# Substitutions in a minibinder for 3-hydroxyacyl-ACP dehydratase

The target is a bacterial 3-hydroxyacyl-ACP dehydratase.

Target sequence: MSVAIEALIPHRPPMRWIDSLIDCTDTTATATAFFDAEHFAVANGVVSETALVECVAQTVAAALGQRARTRGHSGNAGIGNTGMLAAVSNFQIHSPVPAGKPLRIDVREVKRLGPMLMVTGTVSCDGELIASGELTLYA

Starting binder sequence: MKLSKEEKREVFRAYFDEVIEMLEEYEEDPDEEMLAGFVVAQSFRLDPLLMLARAFGSKELLEEYERLKREFEEWVERR

Co-folded model of the target and the binder:
């Protein structure tokens, strides 16, 4: 599956930090991202933790938008699937991420908490796990 | 990639307003069990504001960021 991210989330450059949503099921999603050395979220050649968290959040938002489109509900990507970030817990950087390498983001739904969705997310690079954590977003 | 001065301010304002909205929503229905995770989440939302202010080279936006950051830190201390 390859869908233009701009159709799924309201984020635009310079704040659209994922490149594509390459897989999406009812409970999982996978996205790609890339940060060159000049990207403002890169410091001293390393992708910031904030950018990694944002990539996970944008991947969840994109998945929500894609699922809504598949069900025929979405006419507007920016309203009914806004992924406002309510909580972050246990976010860990396992290895520093140098700029200039493609990233893979995987998210999985854990449970719904009323109007909120709890997910686990991972970021990997060259097949190695580099970051992981739990996010809670309004869904 | 090349943004007008007004477009730069609009991008910054979107993130700034999101932080304000989340603080207001929390205060309408405080949840002690979520507070620690909520503070972490909003800290991650503040970082892009600093990054944008620096990337845009805007002293005005940097001053707005510093004001919001100070207000957020004071908000956290009162919890």
């Amino acid at each position: 599956m390859s869908v233009a991210i701009e159709a799924l989330i309201p984020h635009r450059p310079p704040m659209r930090w994922i490149d594509s949503l390459i897989d999406c099921t009812d409970t999982t999603a996978t996205a790609t991202a890339f940060f060159d050395a000049e990207h403002f979220a890169v410091a001293n050649g390393v992708v910031s933790e904030t950018a990694l968290v944002e990539c996970v959040a944008q991947t969840v938002a994109a998945a929500l938008g894609q699922r809504a489109r598949t069900r025929g509900h979405s006419g507007n990507a920016g309203i009914g699937n806004t992924g406002m970030l309510a909580a972050v817990s246990n976010f860990q950087i396992h290895s520093p991420v140098p700029a200039g390498k493609p990233l893979r983001i995987d998210v999985r739904e854990v449970k719904r908490l009323g109007p909120m969705l709890m997910v686990t997310g991972t970021v990997s690079c060259d097949g190695e796990l580099i970051a992981s954590g739990e996010l809670t977003l309004y869904a | 990639m090349k943004l007008s001065k007004e477009e730069k301010r609009e991008v910054f304002r979107a993130y700034f307003d999101e932080v304000i909205e989340m603080l207001e929503e929390y205060e309408e229905d405080p949840d002690e069990e979520m507070l620690a995770g909520f503070v972490v989440a909003q800290s991650f939302r503040l970082d892009p504001l600093l990054m944008l202010a620096r990337a845009f080279g805007s002293k005005e936006l940097l001053e707005e960021y510093e004001r919001l950051k100070r207000e957020f830190e004071e908000w956290v201390e009162r919890r």

Every structure and every effect on binding described here comes from computation, not from measurement.

## Step 1: A41E

A41E makes the binder far less likely to bind, by the model. A41, in the binder's second helix, rests against target strand residues L85, A87 and V88. The variant cannot be placed reliably, probably because a larger, charged side chain suits this close, nonpolar contact poorly. The starting design remains the current lead.

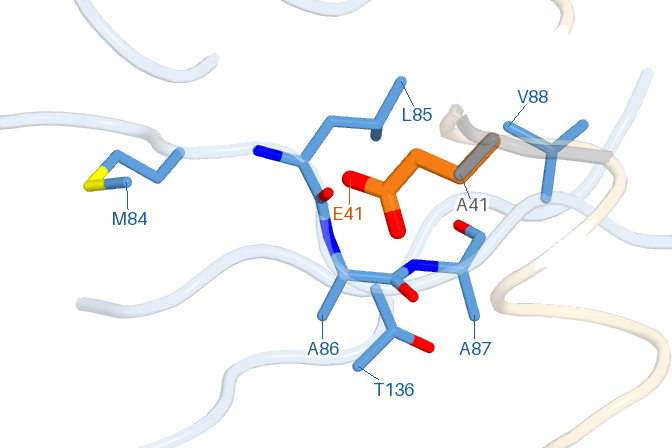
A41E laid onto the earlier pose, with the old side chain gray, the new one orange and target M84, L85, A86, A87, V88 and T136 blue. In every panel, a dashed line is a polar contact in that particular model; only those that persist from model to model count as bonds in the text.

## Step 2: A14F + G37S

With A14F + G37S, the model finds binding more likely. In the binder's first helix, A14 has no lasting partner, whereas F14 reaches target P10 and H11. In the second, S37 keeps glycine's backbone hydrogen bond to target V88 and adds contact with A87. Binder E18 also gains a hydrogen bond to the target's L85 backbone. Either substitution could help by covering more surface, and both enter the current lead.

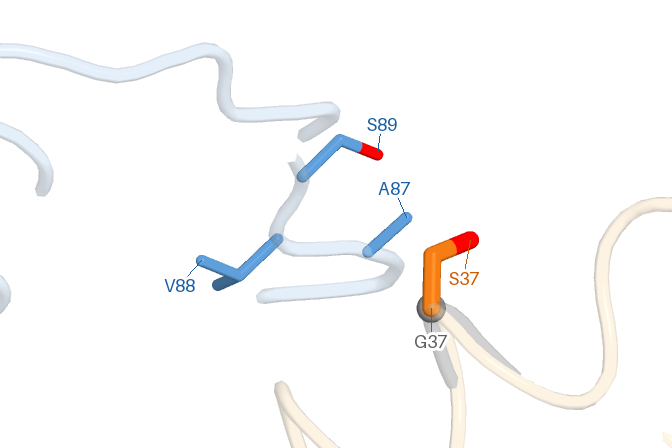
G37S beside target A87, V88 and S89.

## Step 3: L52D

Binding is predicted to be far less likely after L52D. In the binder's second helix, L52 lies against target M15 and F40. No dependable complex emerges with aspartate, whose short, charged side chain is presumably a poor partner for these hydrophobic residues. Leucine stays.

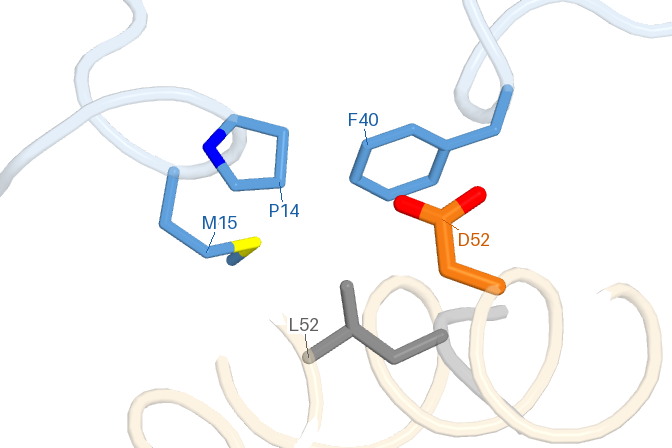
L52D overlaid on the earlier pose, near target P14, M15 and F40.

## Step 4: E18Q + F44Y

E18Q + F44Y leaves the modelled likelihood of binding about the same. Binder Y44, in the second helix, retains phenylalanine's contacts with target E49, T50, V53 and V88 and adds a hydrogen bond to E49. Binder Q18 only grazes target M84, which E18 rests against, and loses the bond to the L85 backbone. The effects may cancel, or both may be small. Neither substitution is kept.

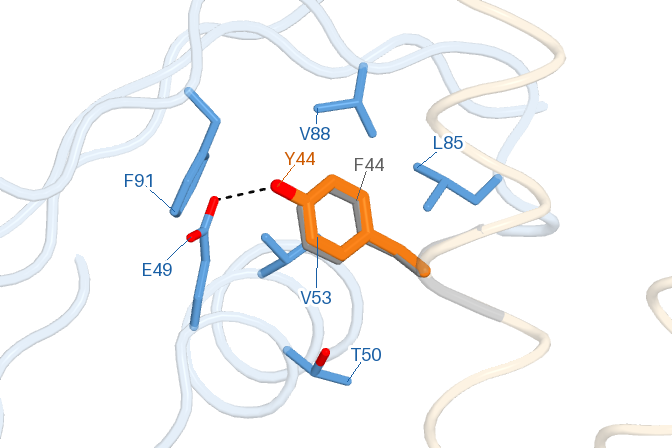
F44Y among target E49, T50, V53, L85, V88 and F91.

## Step 5: E18D + F44W

The model rates E18D + F44W far less likely to bind, and the pair is dropped. The variant has no trustworthy bound arrangement. Aspartate may be too short to reach target M84 and the L85 backbone, while tryptophan may be too bulky for phenylalanine's place by target V53 and V88. This step cannot separate the two.

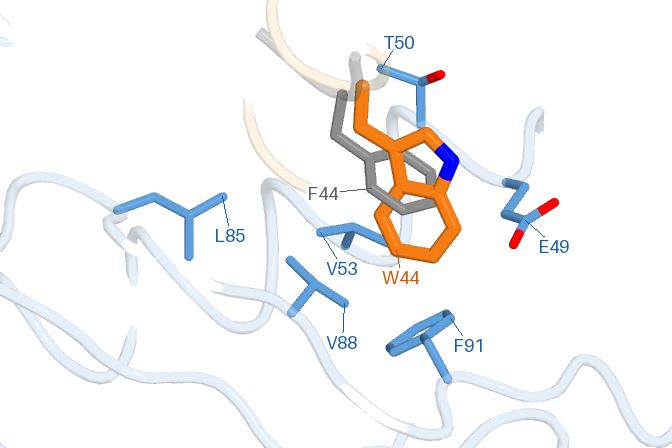
F44W with target E49, T50, V53, L85, V88 and F91.

## Step 6: M22R + S37V

M22R + S37V is far less likely to bind in the prediction, so the current lead stands. Binder M22, in the first helix, touches target M84, A86 and Y138, and binder S37 sits against the target strand at A87 and V88. The variant's placement is uncertain. Arginine could bring charge into a largely nonpolar patch, or branched valine could crowd the backbone hydrogen bond.

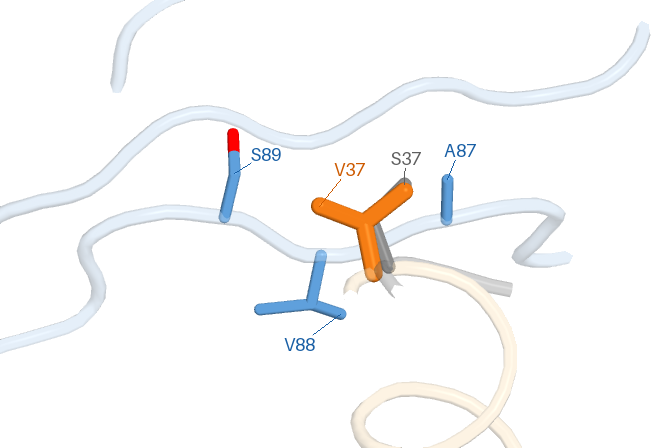
S37V next to target A87, V88 and S89.

## Step 7: Q42Y

Q42Y lowers the computed likelihood of binding. From the binder's second helix, Q42 hydrogen-bonds to the target's L85 backbone, while tyrosine finds no consistent partner. Binder Y15 and E18 also lose their hydrogen bonds to target E54 and L85. New contacts of binder Y15 with target H11 and binder E25 with target M84 apparently do not compensate. Glutamine is retained.

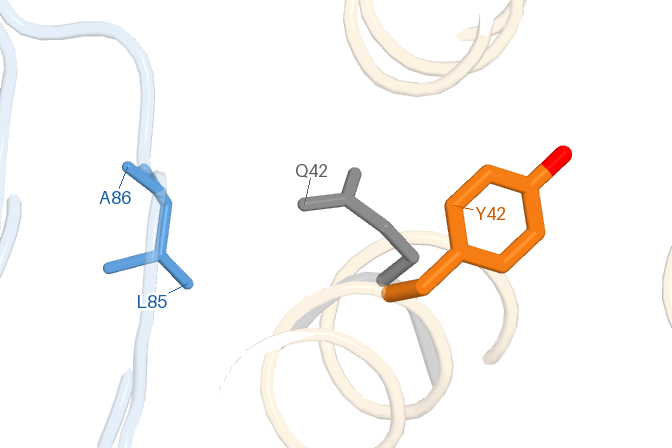
Q42Y alongside target L85 and A86.

## Step 8: A41F

By the model, A41F makes binding far less likely. In the current lead, binder A41 fits against target L85 and A87, and phenylalanine yields no reliable complex. Since both a charged and a hydrophobic replacement fare badly, lack of room is the simplest inference. Alanine stays.

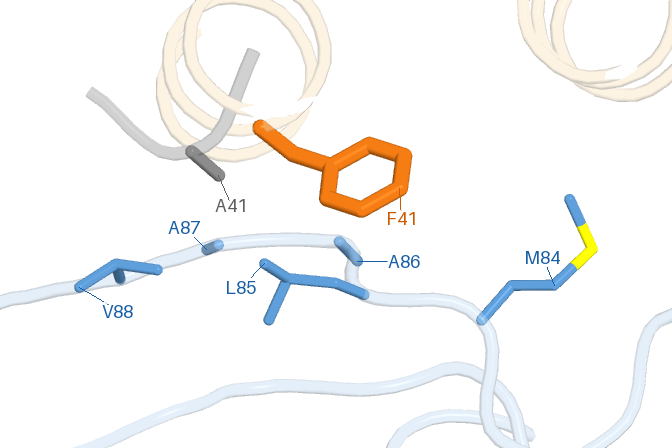
A41F facing target M84, L85, A86, A87 and V88.

## Step 9: F44W

F44W alone gives a design predicted to be far less likely to bind, and it is set aside. Tryptophan still touches target E49, T50, V53 and V88. However, binder Y15 trades its hydrogen bond to target E54 for one to the M15 backbone, binder E18 loses its bond to target L85, and binder M34 leaves target T136. The larger ring may shift the whole binder, and it could suffice to explain step 5.

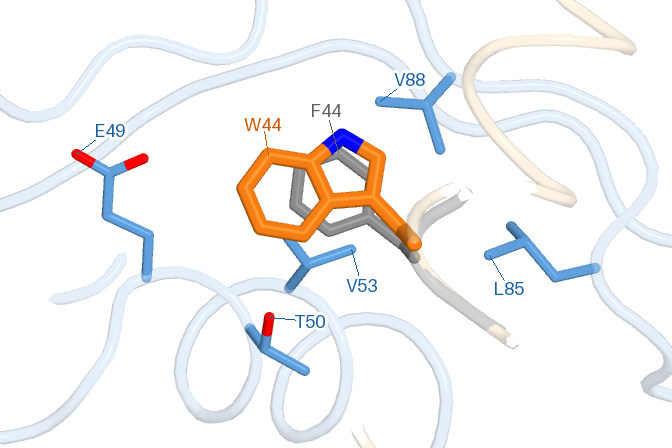
F44W surrounded by target E49, T50, V53, L85 and V88.

## Step 10: E25L + F38L

After E25L + F38L, the model considers binding far less likely. In the binder's first helix, L25 still touches target Y138 but cannot form glutamate's hydrogen bond to it. Binder position 38, in the second helix, only brushes target A86 and A87 with either side chain, yet binder M34 loses target M116 and T136. The missing bond or altered packing within the binder could be responsible. Neither substitution is carried forward.

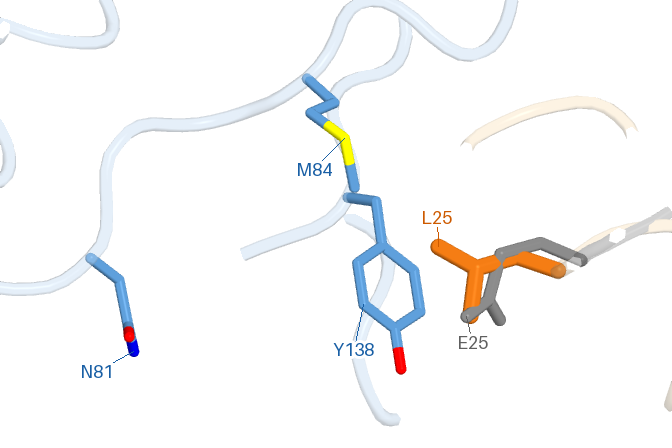
E25L near target N81, M84 and Y138.

## Step 11: A55Y

A55Y makes the design far more likely to bind, according to the model. In the binder's second helix, A55 touches only target F40, whereas tyrosine reaches both F40 and P14. Its broad ring plausibly covers nonpolar loop surface that alanine leaves exposed. Although binder M34 loses contact with target A87, this variant becomes the current lead.

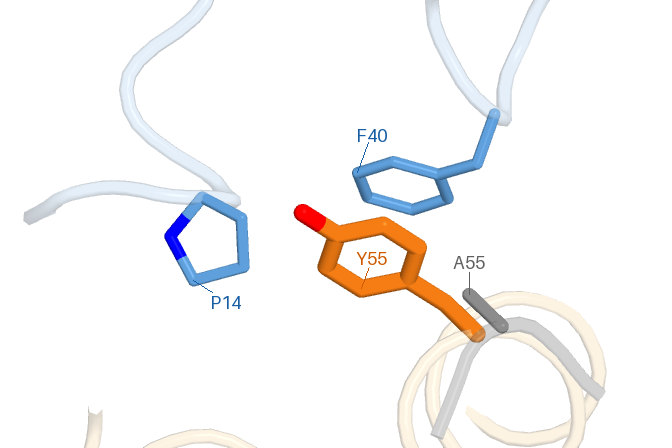
A55Y with target P14 and F40.

## Step 12: F44K

The predicted chance of binding falls sharply with F44K. Lysine forms a salt bridge with target E49 and still touches V53, but gives up T50 and V88. Binder E18 also loses its bond to target L85, and binder M34 its contact with target M116. An ion pair seems a poor exchange for the ring's packing, and F44 is kept.

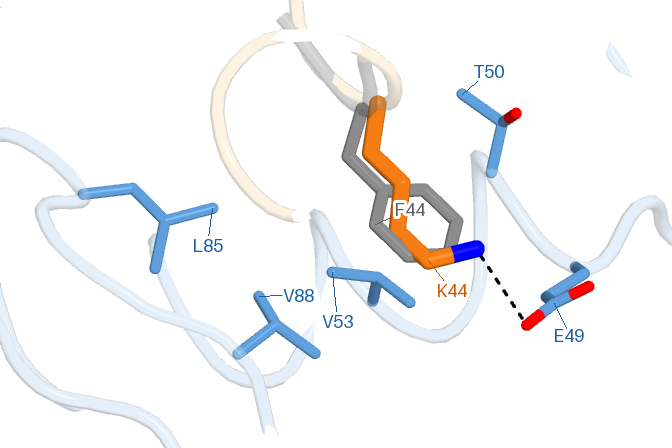
F44K among target E49, T50, V53, L85 and V88.

## Step 13: D47E + M51E

D47E + M51E leaves the binder far less likely to bind in the model, and the current lead is unchanged. In the binder's second helix, D47 hydrogen-bonds to target T50, while M51 lies against target F40, A41 and T50. No convincing complex is found for the variant. Lengthening the aspartate may spoil its bond, and replacing methionine may bury a charge, but neither effect is isolated.

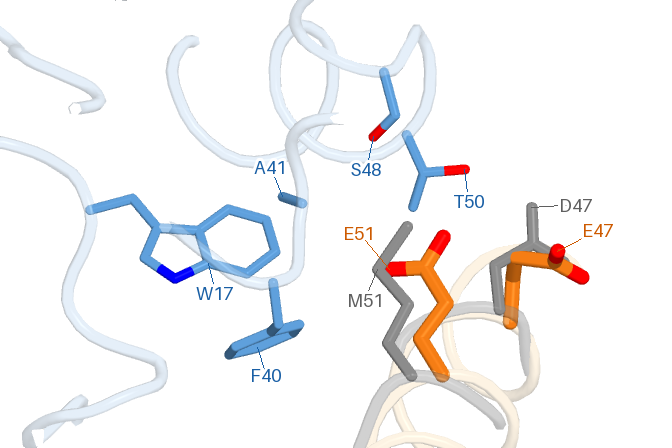
D47E + M51E near target W17, F40, A41, S48 and T50.

## Step 14: L52F

With L52F, binding is computed to be far less likely. Phenylalanine keeps leucine's contact with target M15 but touches P14 in place of F40. Meanwhile binder V11 loses target P14, and binder Y15 loses target E54. Together with step 3, this suggests that shape matters here as well as hydrophobicity. L52 remains.

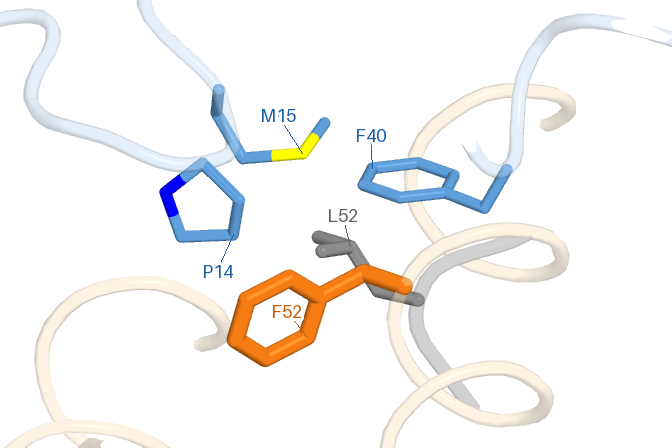
L52F beside target P14, M15 and F40.

## Step 15: F14I

The model judges F14I less likely to bind. Isoleucine does not maintain the ring's contacts with target P10 and H11, and binder V11 loses target P14. Phenylalanine's reach and flat face probably suit this loop, which supports a role for it in step 2 without excluding one for binder S37. The current lead keeps F14.

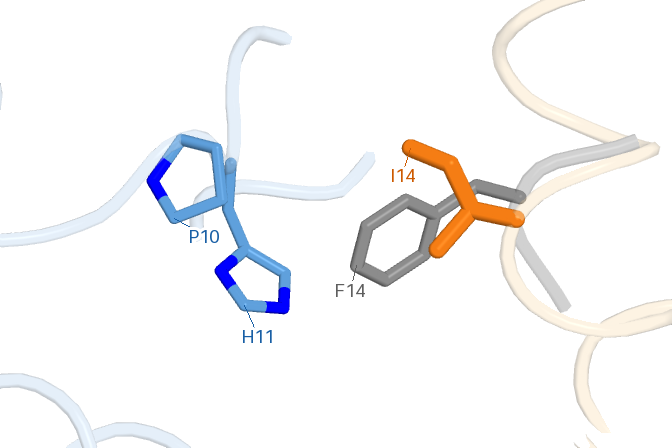
F14I with target P10 and H11.

## Step 16: L3M

L3M is about as likely to bind as the current lead, by the model. In the loop near the binder's N-terminus, L3 skims target P14, and methionine makes fuller contact. A gain on a possibly mobile segment may be worth little, and the substitution is not adopted.

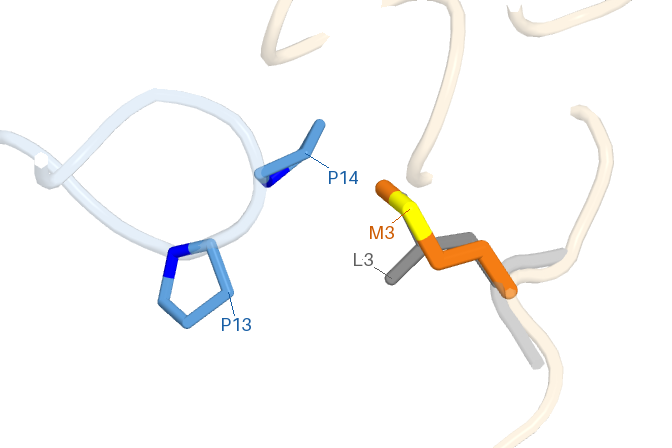
L3M next to target P13 and P14.

## Step 17: P48L

P48L raises the predicted likelihood of binding and joins the current lead. Leucine preserves proline's contacts with target M15 and T50 and extends to E54. It also restores a backbone NH within the binder's second helix, so the benefit may come from added packing, a steadier helix or both.

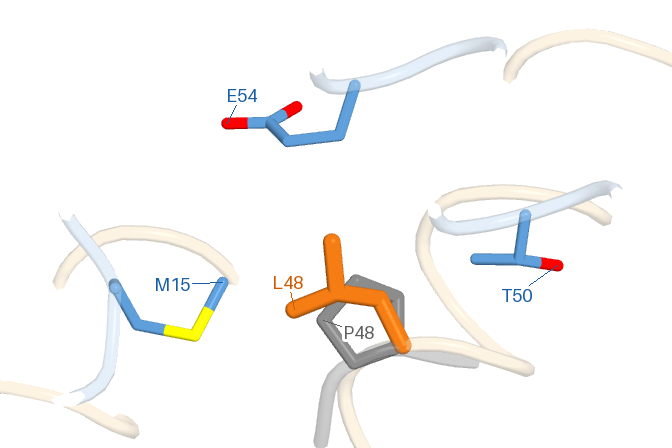
P48L alongside target M15, T50 and E54.

## What the target wants from a binder

The best design carries A14F + G37S + P48L + A55Y. By the model, it is far more likely to bind than the starting design, and its interface is predicted with confidence.

Final binder sequence: MKLSKEEKREVFRFYFDEVIEMLEEYEEDPDEEMLASFVVAQSFRLDLLLMLARYFGSKELLEEYERLKREFEEWVERR

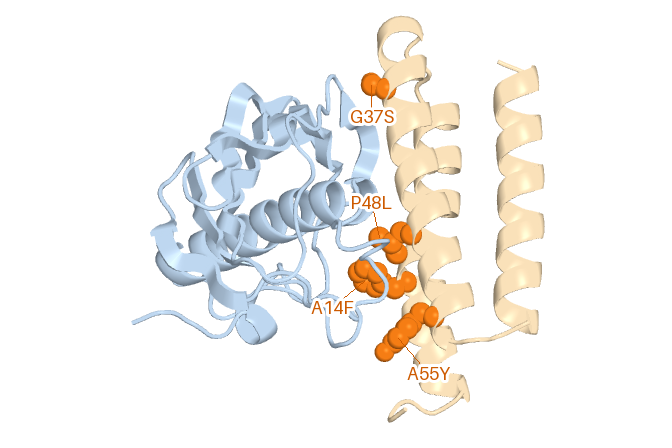
The whole final complex, with the target pale blue, the binder pale orange and side chains that differ from the start as orange spheres.

The predictions favor nonpolar coverage of the target's loops: an aromatic ring at binder position 14 for target P10 and H11, another at 55 for target P14 and F40, and leucines at 48 and 52 around target M15. Near the target strand from L85 to V88, fit appears strict. Binder position 41 does best with small alanine, and 44 with phenylalanine or perhaps tyrosine.

Polar contacts accompany this packing in the favored design. Binder S37, E18 and Q42 hydrogen-bond to that strand's backbone, Y15 and R45 engage target E54, and binder E25 and D47 bond to target Y138 and T50 respectively, though most of these are not tested singly.

The predictions disfavor charge at binder positions 41, 44 and 52, oversized rings at those same sites, and tyrosine in place of Q42. A new salt bridge or a bigger side chain is unlikely to help if it displaces contacts that already fit.